# Fitting a nanobody to a Rap1a immunity protein domain

The surface this nanobody covers is made of helices and a short connecting loop, with nonpolar side chains lying among charged ones. It belongs to a Rap1a immunity protein domain-containing protein from Hyphomicrobiales.

Target sequence: MLRCLAIAFTIAVAGPARAETVKIVGLGASTCDRFNKEIVGSPLIERDYFAWAQGFMSGALMRAPPGVDEGLDLSPPSVPLESQADFLRSFCAEKPDQDYMDAARALYHRLRGPKT

Starting nanobody: EVQLVESGGGLVQPGGSLTLSCAASGFTFSSSVMAWYRQAPGKKRELVAAINSPGITNYMDSVKGRFTISRDNAKNSVYLQMNSLRAEDTAVYYCARRDGVFLIKLSWGQGTLVTVSS

Predicted starting complex, target first:
């Protein structure tokens, strides 16, 4: 008789409750639209945003799994800091509804290069 | 090499209009924040207007509603349309490219003189 019933239960209970949302703090939580508006009047604010992006990417590199992104240069001569700033501005110009953190994540992937 | 060449200055009467132009080269113009600054005799150079890549603008309070900054990415050019000119607008006007990573790096041409006089 019995069969399965009690089992279907516990499975459903445990798994799903663990999908937590990661909350980003600081300038990366700003929308690209806000970034676009804020930087136009102040170079010092844009410098603050760029420093946040560098911190985010450094953190991502430090937390990468073993064997992933080892030796990755976040400041390569082939993509100088001015080009990185240009990338972030272009990303946010094209995608104003995304967060600045998304731009920083895209820059990280740009610096990693294509997967082969 | 970054080059910025301003033009379009001149003598104009109060209430008149003038359009300044800036031709840019030597950098990725379409992603840059571009600005006009001005310096009147005996005063600090001040930001007049700025425009970023998506076309969002910022103006100093005294020129809002009278001046319009615009850009043409196909021509690598920035413009400042100045209307309802006043004597206090008399200054040398400079086009600038803003370096958002460091302090403002301003490549200055000779500027273009705007004189508003009766």
């Amino acid at each position: 008789m019995l069969r399965c019933l009690a089992i279907a239960f516990t499975i459903a209970v445990a798994g799903p409750a663990r999908a937590e949302t990661v909350k980003i703090v600081g300038l990366g939580a700003s929308t690209c639209d806000r970034f676009n508006k804020e930087i136009v009047g102040s170079p010092l604010i844009e410098r603050d945003y760029f420093a946040w992006a560098q911190g985010f990417m450094s953190g991502a590199l430090m937390r990468a799994p073993p064997g992933v992104d080892e030796g990755l240069d976040l400041s390569p001569p082939s993509v100088p800091l001015e080009s990185q700033a240009d990338f972030l501005r272009s990303f946010c110009a094209e995608k104003p509804d995304q967060d600045y953190m998304d731009a920083a994540r895209a820059l990280y992937h740009r610096l990693r290069g294509p997967k082969t | 090499e970054v080059q910025l060449v301003e033009s379009g200055g001149g003598l104009v009467q109060p209430g008149g209009s003038l359009t300044l132009s800036c031709a840019a080269s030597g950098f990725t113009f379409s992603s840059s924040v571009m600005a006009w600054y001005r310096q009147a005799p005996g005063k600090k150079r001040e930001l007049v207007a700025a425009i970023n890549s998506p076309g969002i603008t910022n103006y100093m309070d005294s020129v809002k509603g009278r001046f319009t900054i615009s850009r043409d990415n196909a021509k690598n050019s920035v413009y400042l349309q100045m209307n309802s000119l006043r004597a206090e607008d008399t200054a040398v006007y400079y086009c600038a490219r803003r370096d958002g990573v460091f302090l403002i790096k301003l490549s200055w041409g000779q500027g273009t003189l705007v004189t508003v006089s009766s």

None of these binders was made or assayed, so structures and outcomes alike are predictions. Numbering runs sequentially along each chain, following no antibody scheme. Each candidate makes substitutions in the baseline, the best binder so far.

## The CDRs around the target's short loop

What happens with N58Y in CDR2, together with R97N and R98D in CDR3?

Result: The combination is computed to be unfavorable. In the baseline, binder Asn58 rests against target Val40 and Gly41, while binder Arg97 and Arg98 form salt bridges to target Glu82 and Glu46, respectively. The candidate has no reliable placement. Removing positive charges and adding a negative one near glutamates may be responsible, but no substitution is isolated.

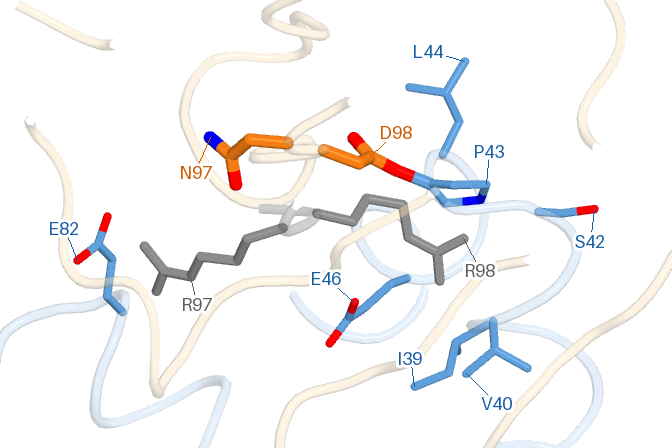
R98D and R97N, with old side chains gray, new ones orange, and target residues including Glu46 and Glu82 blue. Only one of the repeated predictions is pictured each time, with dashes for its possible hydrogen bonds; the discussion ignores those that don't recur across predictions.

How do N52S and P54L, both in CDR2, fare?

Result: This pair is computed to be unfavorable. Binder Asn52 originally hydrogen-bonds to the backbone of target Asn36 and touches Val40, while binder Pro54 lies against target Asn36 and Ala93. The new complex is too uncertain to show what replaces these contacts, and the starting design stays.

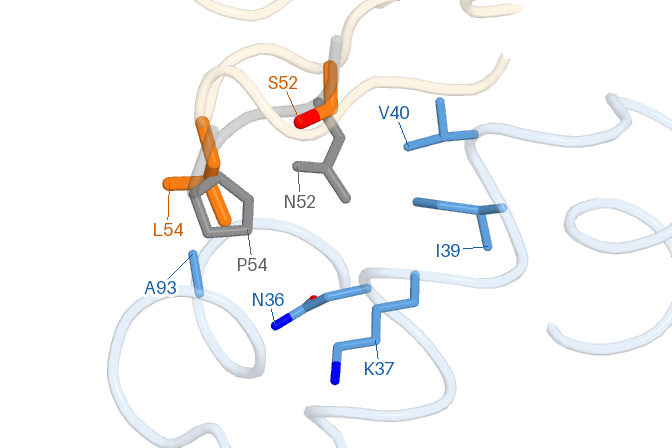
P54L and N52S beside target Asn36, Val40 and Ala93.

What about one substitution in each CDR: V33M, N58D and L103P?

Result: Together they are computed to be favorable, and all enter the baseline. Binder Val33 only grazes the target, whereas the longer Met33 reaches target Ile39, Val40 and Arg89. Binder Asp58 keeps the contact with target Gly41 but loses Val40, and position 103 has no lasting contact before or after.

Elsewhere, the binder's framework Leu47 meets target Gly41 and its Lys105 pairs with target Glu82, while its Ser31 releases target Asp86 and Arg89. Methionine filling space is a plausible explanation, though the credit belongs to the set.

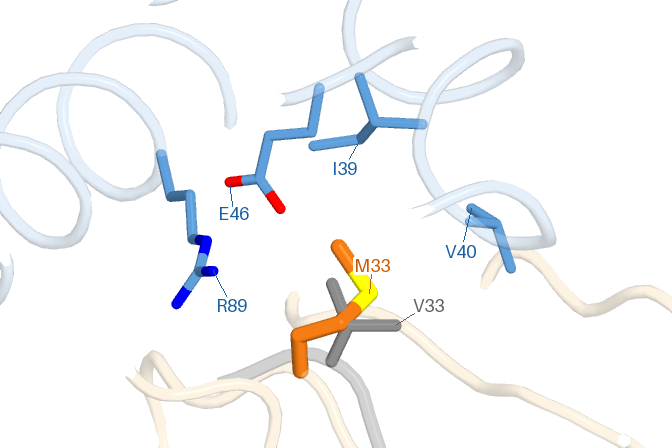
V33M among target Ile39, Val40, Glu46 and Arg89.

## CDR2 and CDR3 against the helices

Where do F102M and K105Y take CDR3?

Result: They are computed to be strongly unfavorable and are dropped. The baseline sets binder Phe102 against target Phe50, and binder Lys105 in a salt bridge with target Glu82. The ring and the charge disappear together, and no dependable arrangement emerges to tell their effects apart.

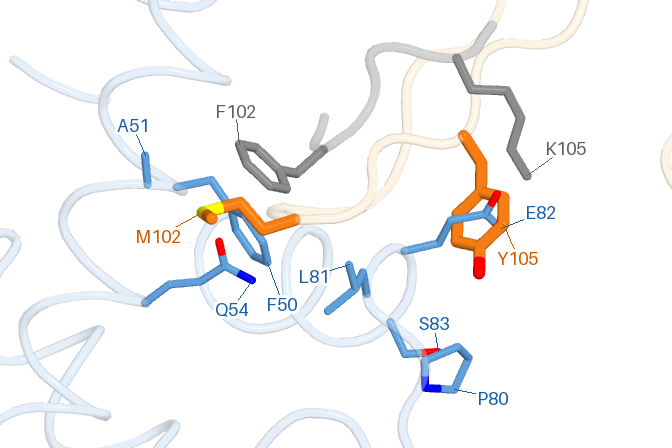
F102M and K105Y, overlaid on the earlier pose, near target Phe50, Leu81 and Glu82.

Suppose P54L in CDR2 is paired with K105S in CDR3: what follows?

Result: This candidate is computed to be favorable and becomes the baseline. Binder Leu54 touches target Asn36 as well as Ala93, where proline reaches only Ala93. Binder Ser105 gives up the salt bridge to target Glu82. Meanwhile, binder Val101 gains contact with target Pro43 and backbone hydrogen bonds with target Arg47 and Glu82. The lysine's salt bridge thus appears dispensable.

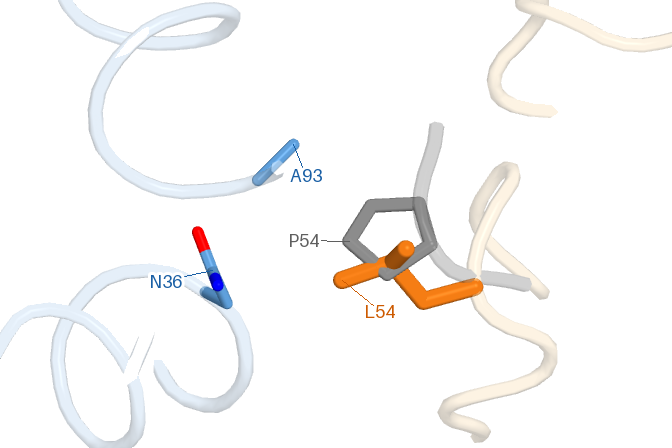
P54L next to target Asn36 and Ala93.

What does L54P, restoring the proline alone, do?

Result: The reversal is computed to be neutral, so Leu54 stays. Proline loses target Asn36, and binder Val101 loses its new contacts, while others return, including binder Arg97's salt bridge to target Glu82. This points to K105S as the likelier source of the preceding gain, although the contacts do not show why.

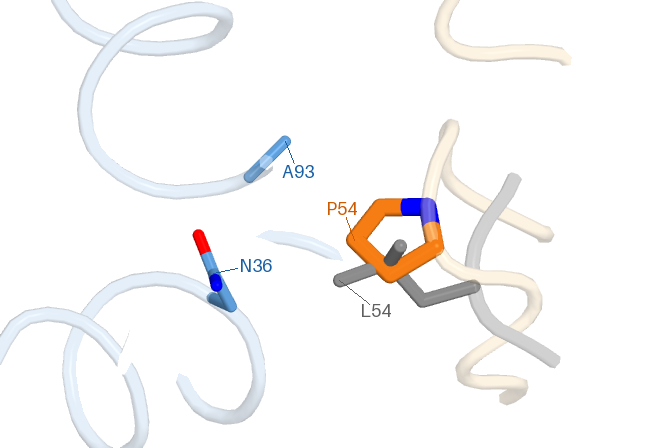
L54P with target Asn36 and Ala93.

## The CDR3 tip and target Arg47

How does the interface respond to V101Q?

Result: Glutamine is computed to be strongly unfavorable. Binder Val101 nestles against target Pro43, Glu46 and Arg47, with backbone hydrogen bonds to Arg47 and Glu82. The candidate cannot be placed with confidence, which suggests that a longer, polar side chain fits poorly where the loop approaches so closely.

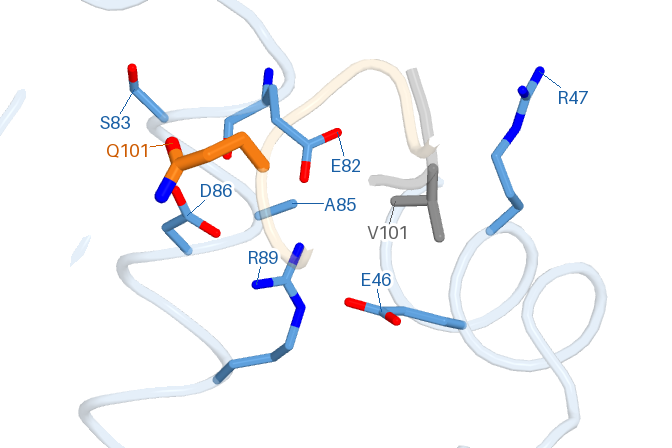
V101Q, overlaid on the earlier pose, near target Glu46, Arg47 and Glu82.

Next door, what comes of adding a hydroxyl with F102Y?

Result: This small addition is computed to be strongly unfavorable. Binder Phe102 sits among target Arg47, Phe50, Leu81 and Ala85, and makes a backbone hydrogen bond with Glu82. With tyrosine, the binding geometry is unresolved. A hydroxyl in this largely nonpolar site may have to shed water without finding a new partner.

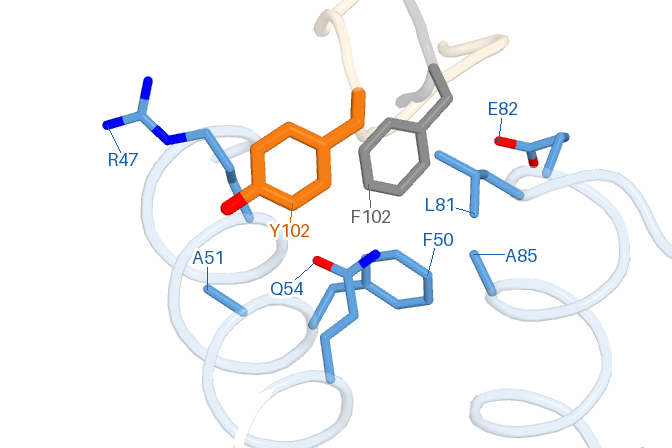
F102Y among target Arg47, Phe50, Leu81 and Ala85.

And a smaller ring, F102H?

Result: Histidine, too, is computed to be strongly unfavorable. No credible complex replaces the one holding phenylalanine against target Phe50 and Leu81. Tyrosine and histidine are both aromatic but more polar, so the site seems to want a nonpolar ring. The earlier methionine candidate agrees, though it carries a second substitution.

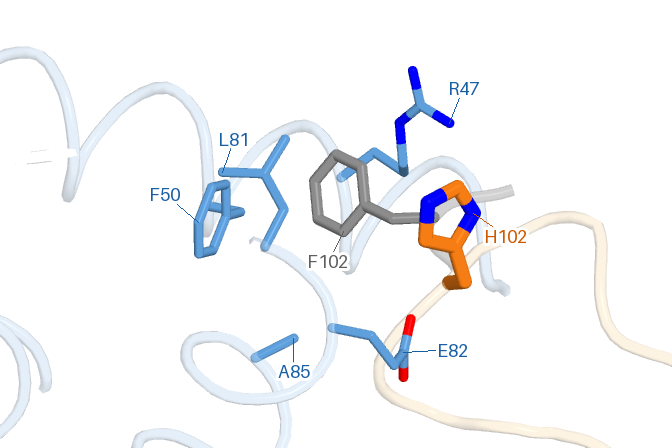
F102H, overlaid on the earlier pose, beside target Phe50, Leu81 and Ala85.

What is the effect of P103R, one step further along?

Result: It is computed to be strongly unfavorable, and the baseline again stands. Binder Pro103 only brushes target Arg47, so lost contact hardly explains why the candidate finds no settled position. Proline may hold the loop in shape, or the new arginine may be repelled by target Arg47.

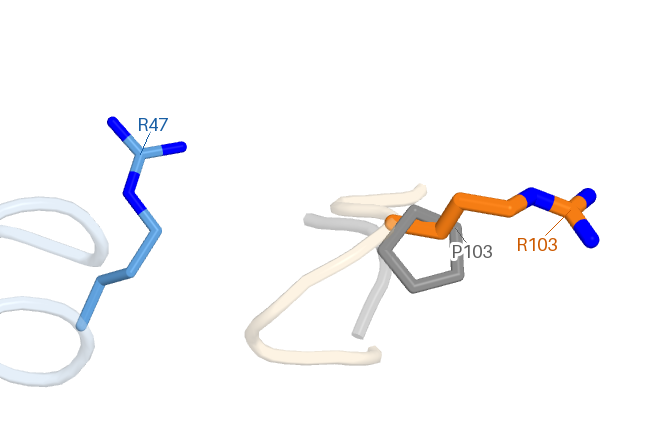
P103R near target Arg47.

## CDR2 and the flank of CDR3

What does N52S do by itself on the present baseline?

Result: Serine is computed to be favorable and is carried forward. Binder Asn52 leans on target Val40, whereas Ser52 scarcely reaches it, so the contacts do not explain the gain. Ser52 and Leu54 are the same pair that fares worse in the starting design, suggesting that their effect depends on the rest of the binder.

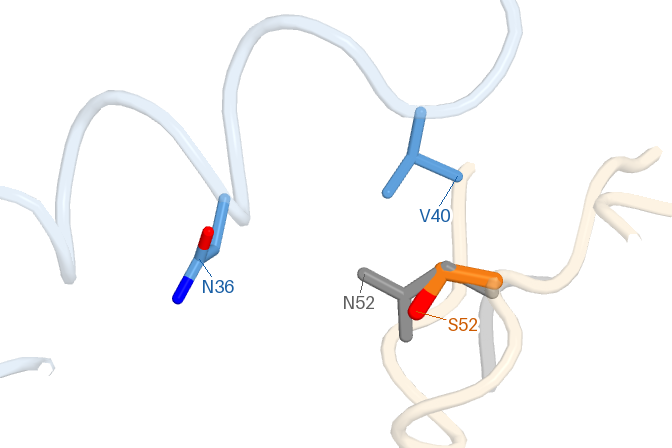
N52S beside target Asn36 and Val40.

How does a charge reversal in CDR3, D99K, turn out?

Result: The reversal is computed to be unfavorable, so Asp99 remains. Binder Asp99 hardly meets target Glu82, while Lys99 lies against it and forms a salt bridge. However, binder Val101 loses its hold on target Pro43 and Arg47, though it gains Phe50. The new ion pair may come at the price of displacing the tip.

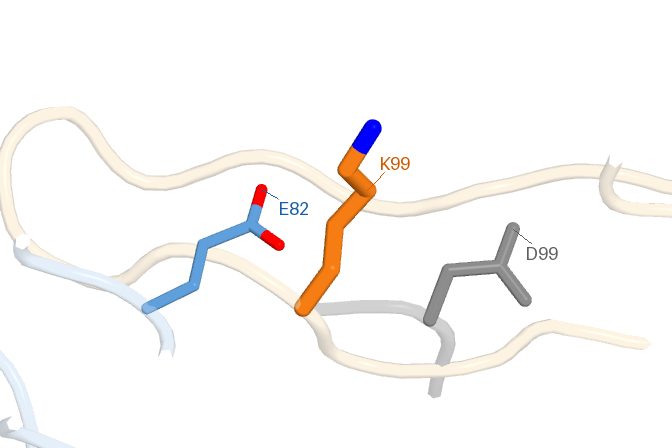
D99K with target Glu82.

What follows from I56W in CDR2 plus P103E in CDR3?

Result: The pair is computed to be strongly unfavorable and is discarded. Binder Ile56 fits against target Asn36, Lys37 and Val40, and binder Pro103 skims target Arg47; the candidate's placement is uncertain. Tryptophan may be too bulky. Alternatively, since candidates with either charge at 103 fare poorly, losing proline's rigidity may be the problem.

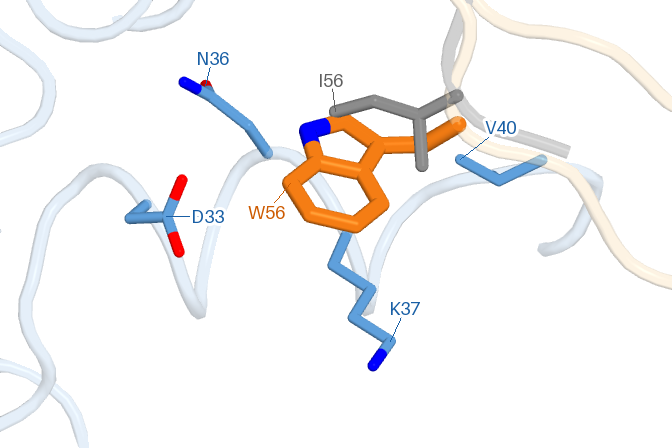
I56W near target Asn36, Lys37 and Val40.

Does moving a side-chain branch in CDR2, with L54I, matter?

Result: The exchange is computed to make little difference, and Leu54 is retained. Both isomers contact target Asn36 and Ala93. With proline also comparable, this position seems to accept several nonpolar shapes.

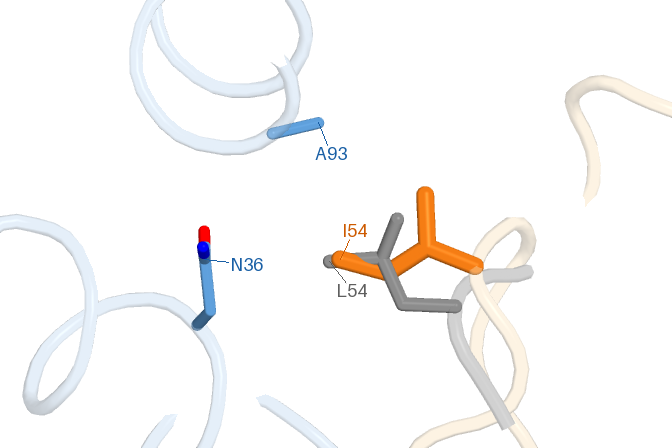
L54I against target Asn36 and Ala93.

## CDR3 over target Gly41 and Pro43

What happens when R98Y exchanges a charge for a ring?

Result: Tyrosine is computed to be favorable and joins the baseline. Binder Arg98 touches target Pro43 and forms a salt bridge with Glu46. Tyr98 surrenders that bridge and covers target Gly41 as well as Pro43. Glycine leaves its backbone accessible, and a flat ring there may be worth more than an ion pair competing with water.

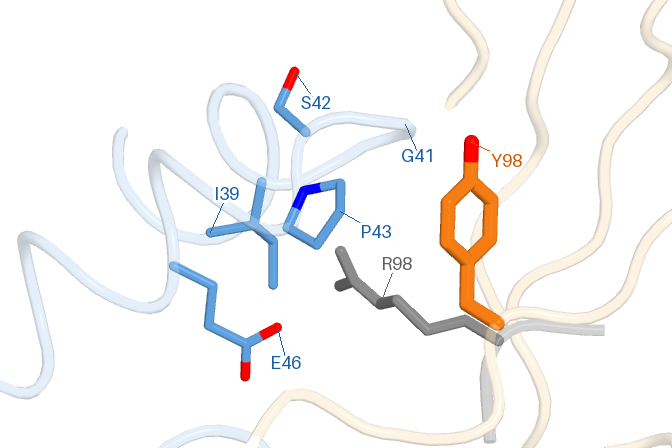
R98Y beside target Gly41, Pro43 and Glu46.

How does I51L in CDR2 fare alongside Y98F and V101P in CDR3?

Result: The set is computed to be unfavorable and is not kept. Binder position 51 remains marginal to target Val40, and Phe98 keeps tyrosine's contacts. Binder Pro101, however, loses target Pro43 and the backbone hydrogen bond with Glu82. Proline lacks an amide hydrogen to donate, making V101P the likeliest cause, though it is not tested alone.

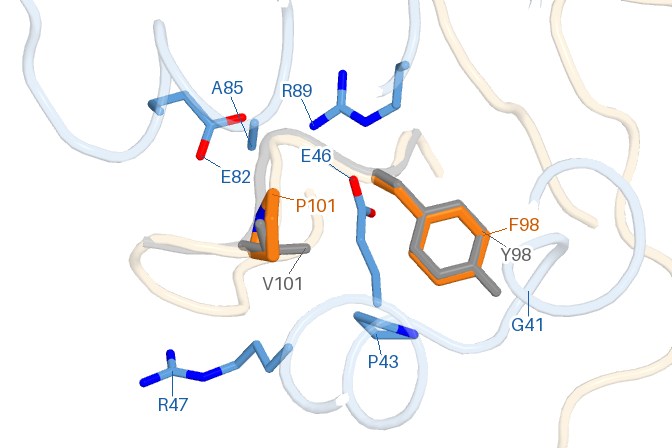
V101P and Y98F near target Gly41, Pro43, Arg47 and Glu82.

## The whole interface

The best design overall carries V33M, N52S, P54L, N58D, R98Y, L103P and K105S. It is computed to be far more favorable than the start, with a confidently predicted interface.

Final nanobody: EVQLVESGGGLVQPGGSLTLSCAASGFTFSSSMMAWYRQAPGKKRELVAAISSLGITDYMDSVKGRFTISRDNAKNSVYLQMNSLRAEDTAVYYCARYDGVFPISLSWGQGTLVTVSS

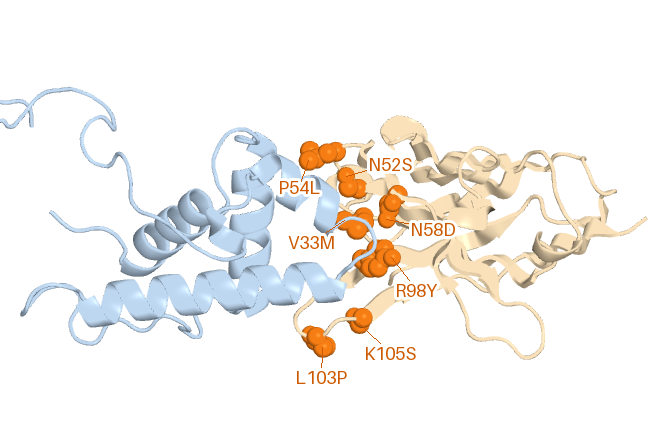
The final complex, with the target pale blue, the binder pale orange and side chains that differ from the start as orange spheres.

What, then, does this target want? The predictions favor largely nonpolar packing despite its charged surface. At the binder's CDR3 tip, they favor compact Val101 with its backbone free to hydrogen-bond, Phe102 against target Phe50, Leu81 and Ala85, and proline at 103, probably for shape. Binder Ile104 adds contact with target Pro43, Leu44 and Arg47.

Around target Ile39 through Pro43, the favored binder offers nonpolar Met33, Leu47, Ala50 and Ile56, a tyrosine ring at 98 and a small serine at 52. Binder position 54 tolerates leucine, isoleucine or proline.

The predictions discourage polar replacements at binder positions 101 and 102, and charges at 103. They also discourage pursuing salt bridges for their own sake: candidates that give them up at 98 or 105 can improve, while the one that adds a bridge at 99 falls behind.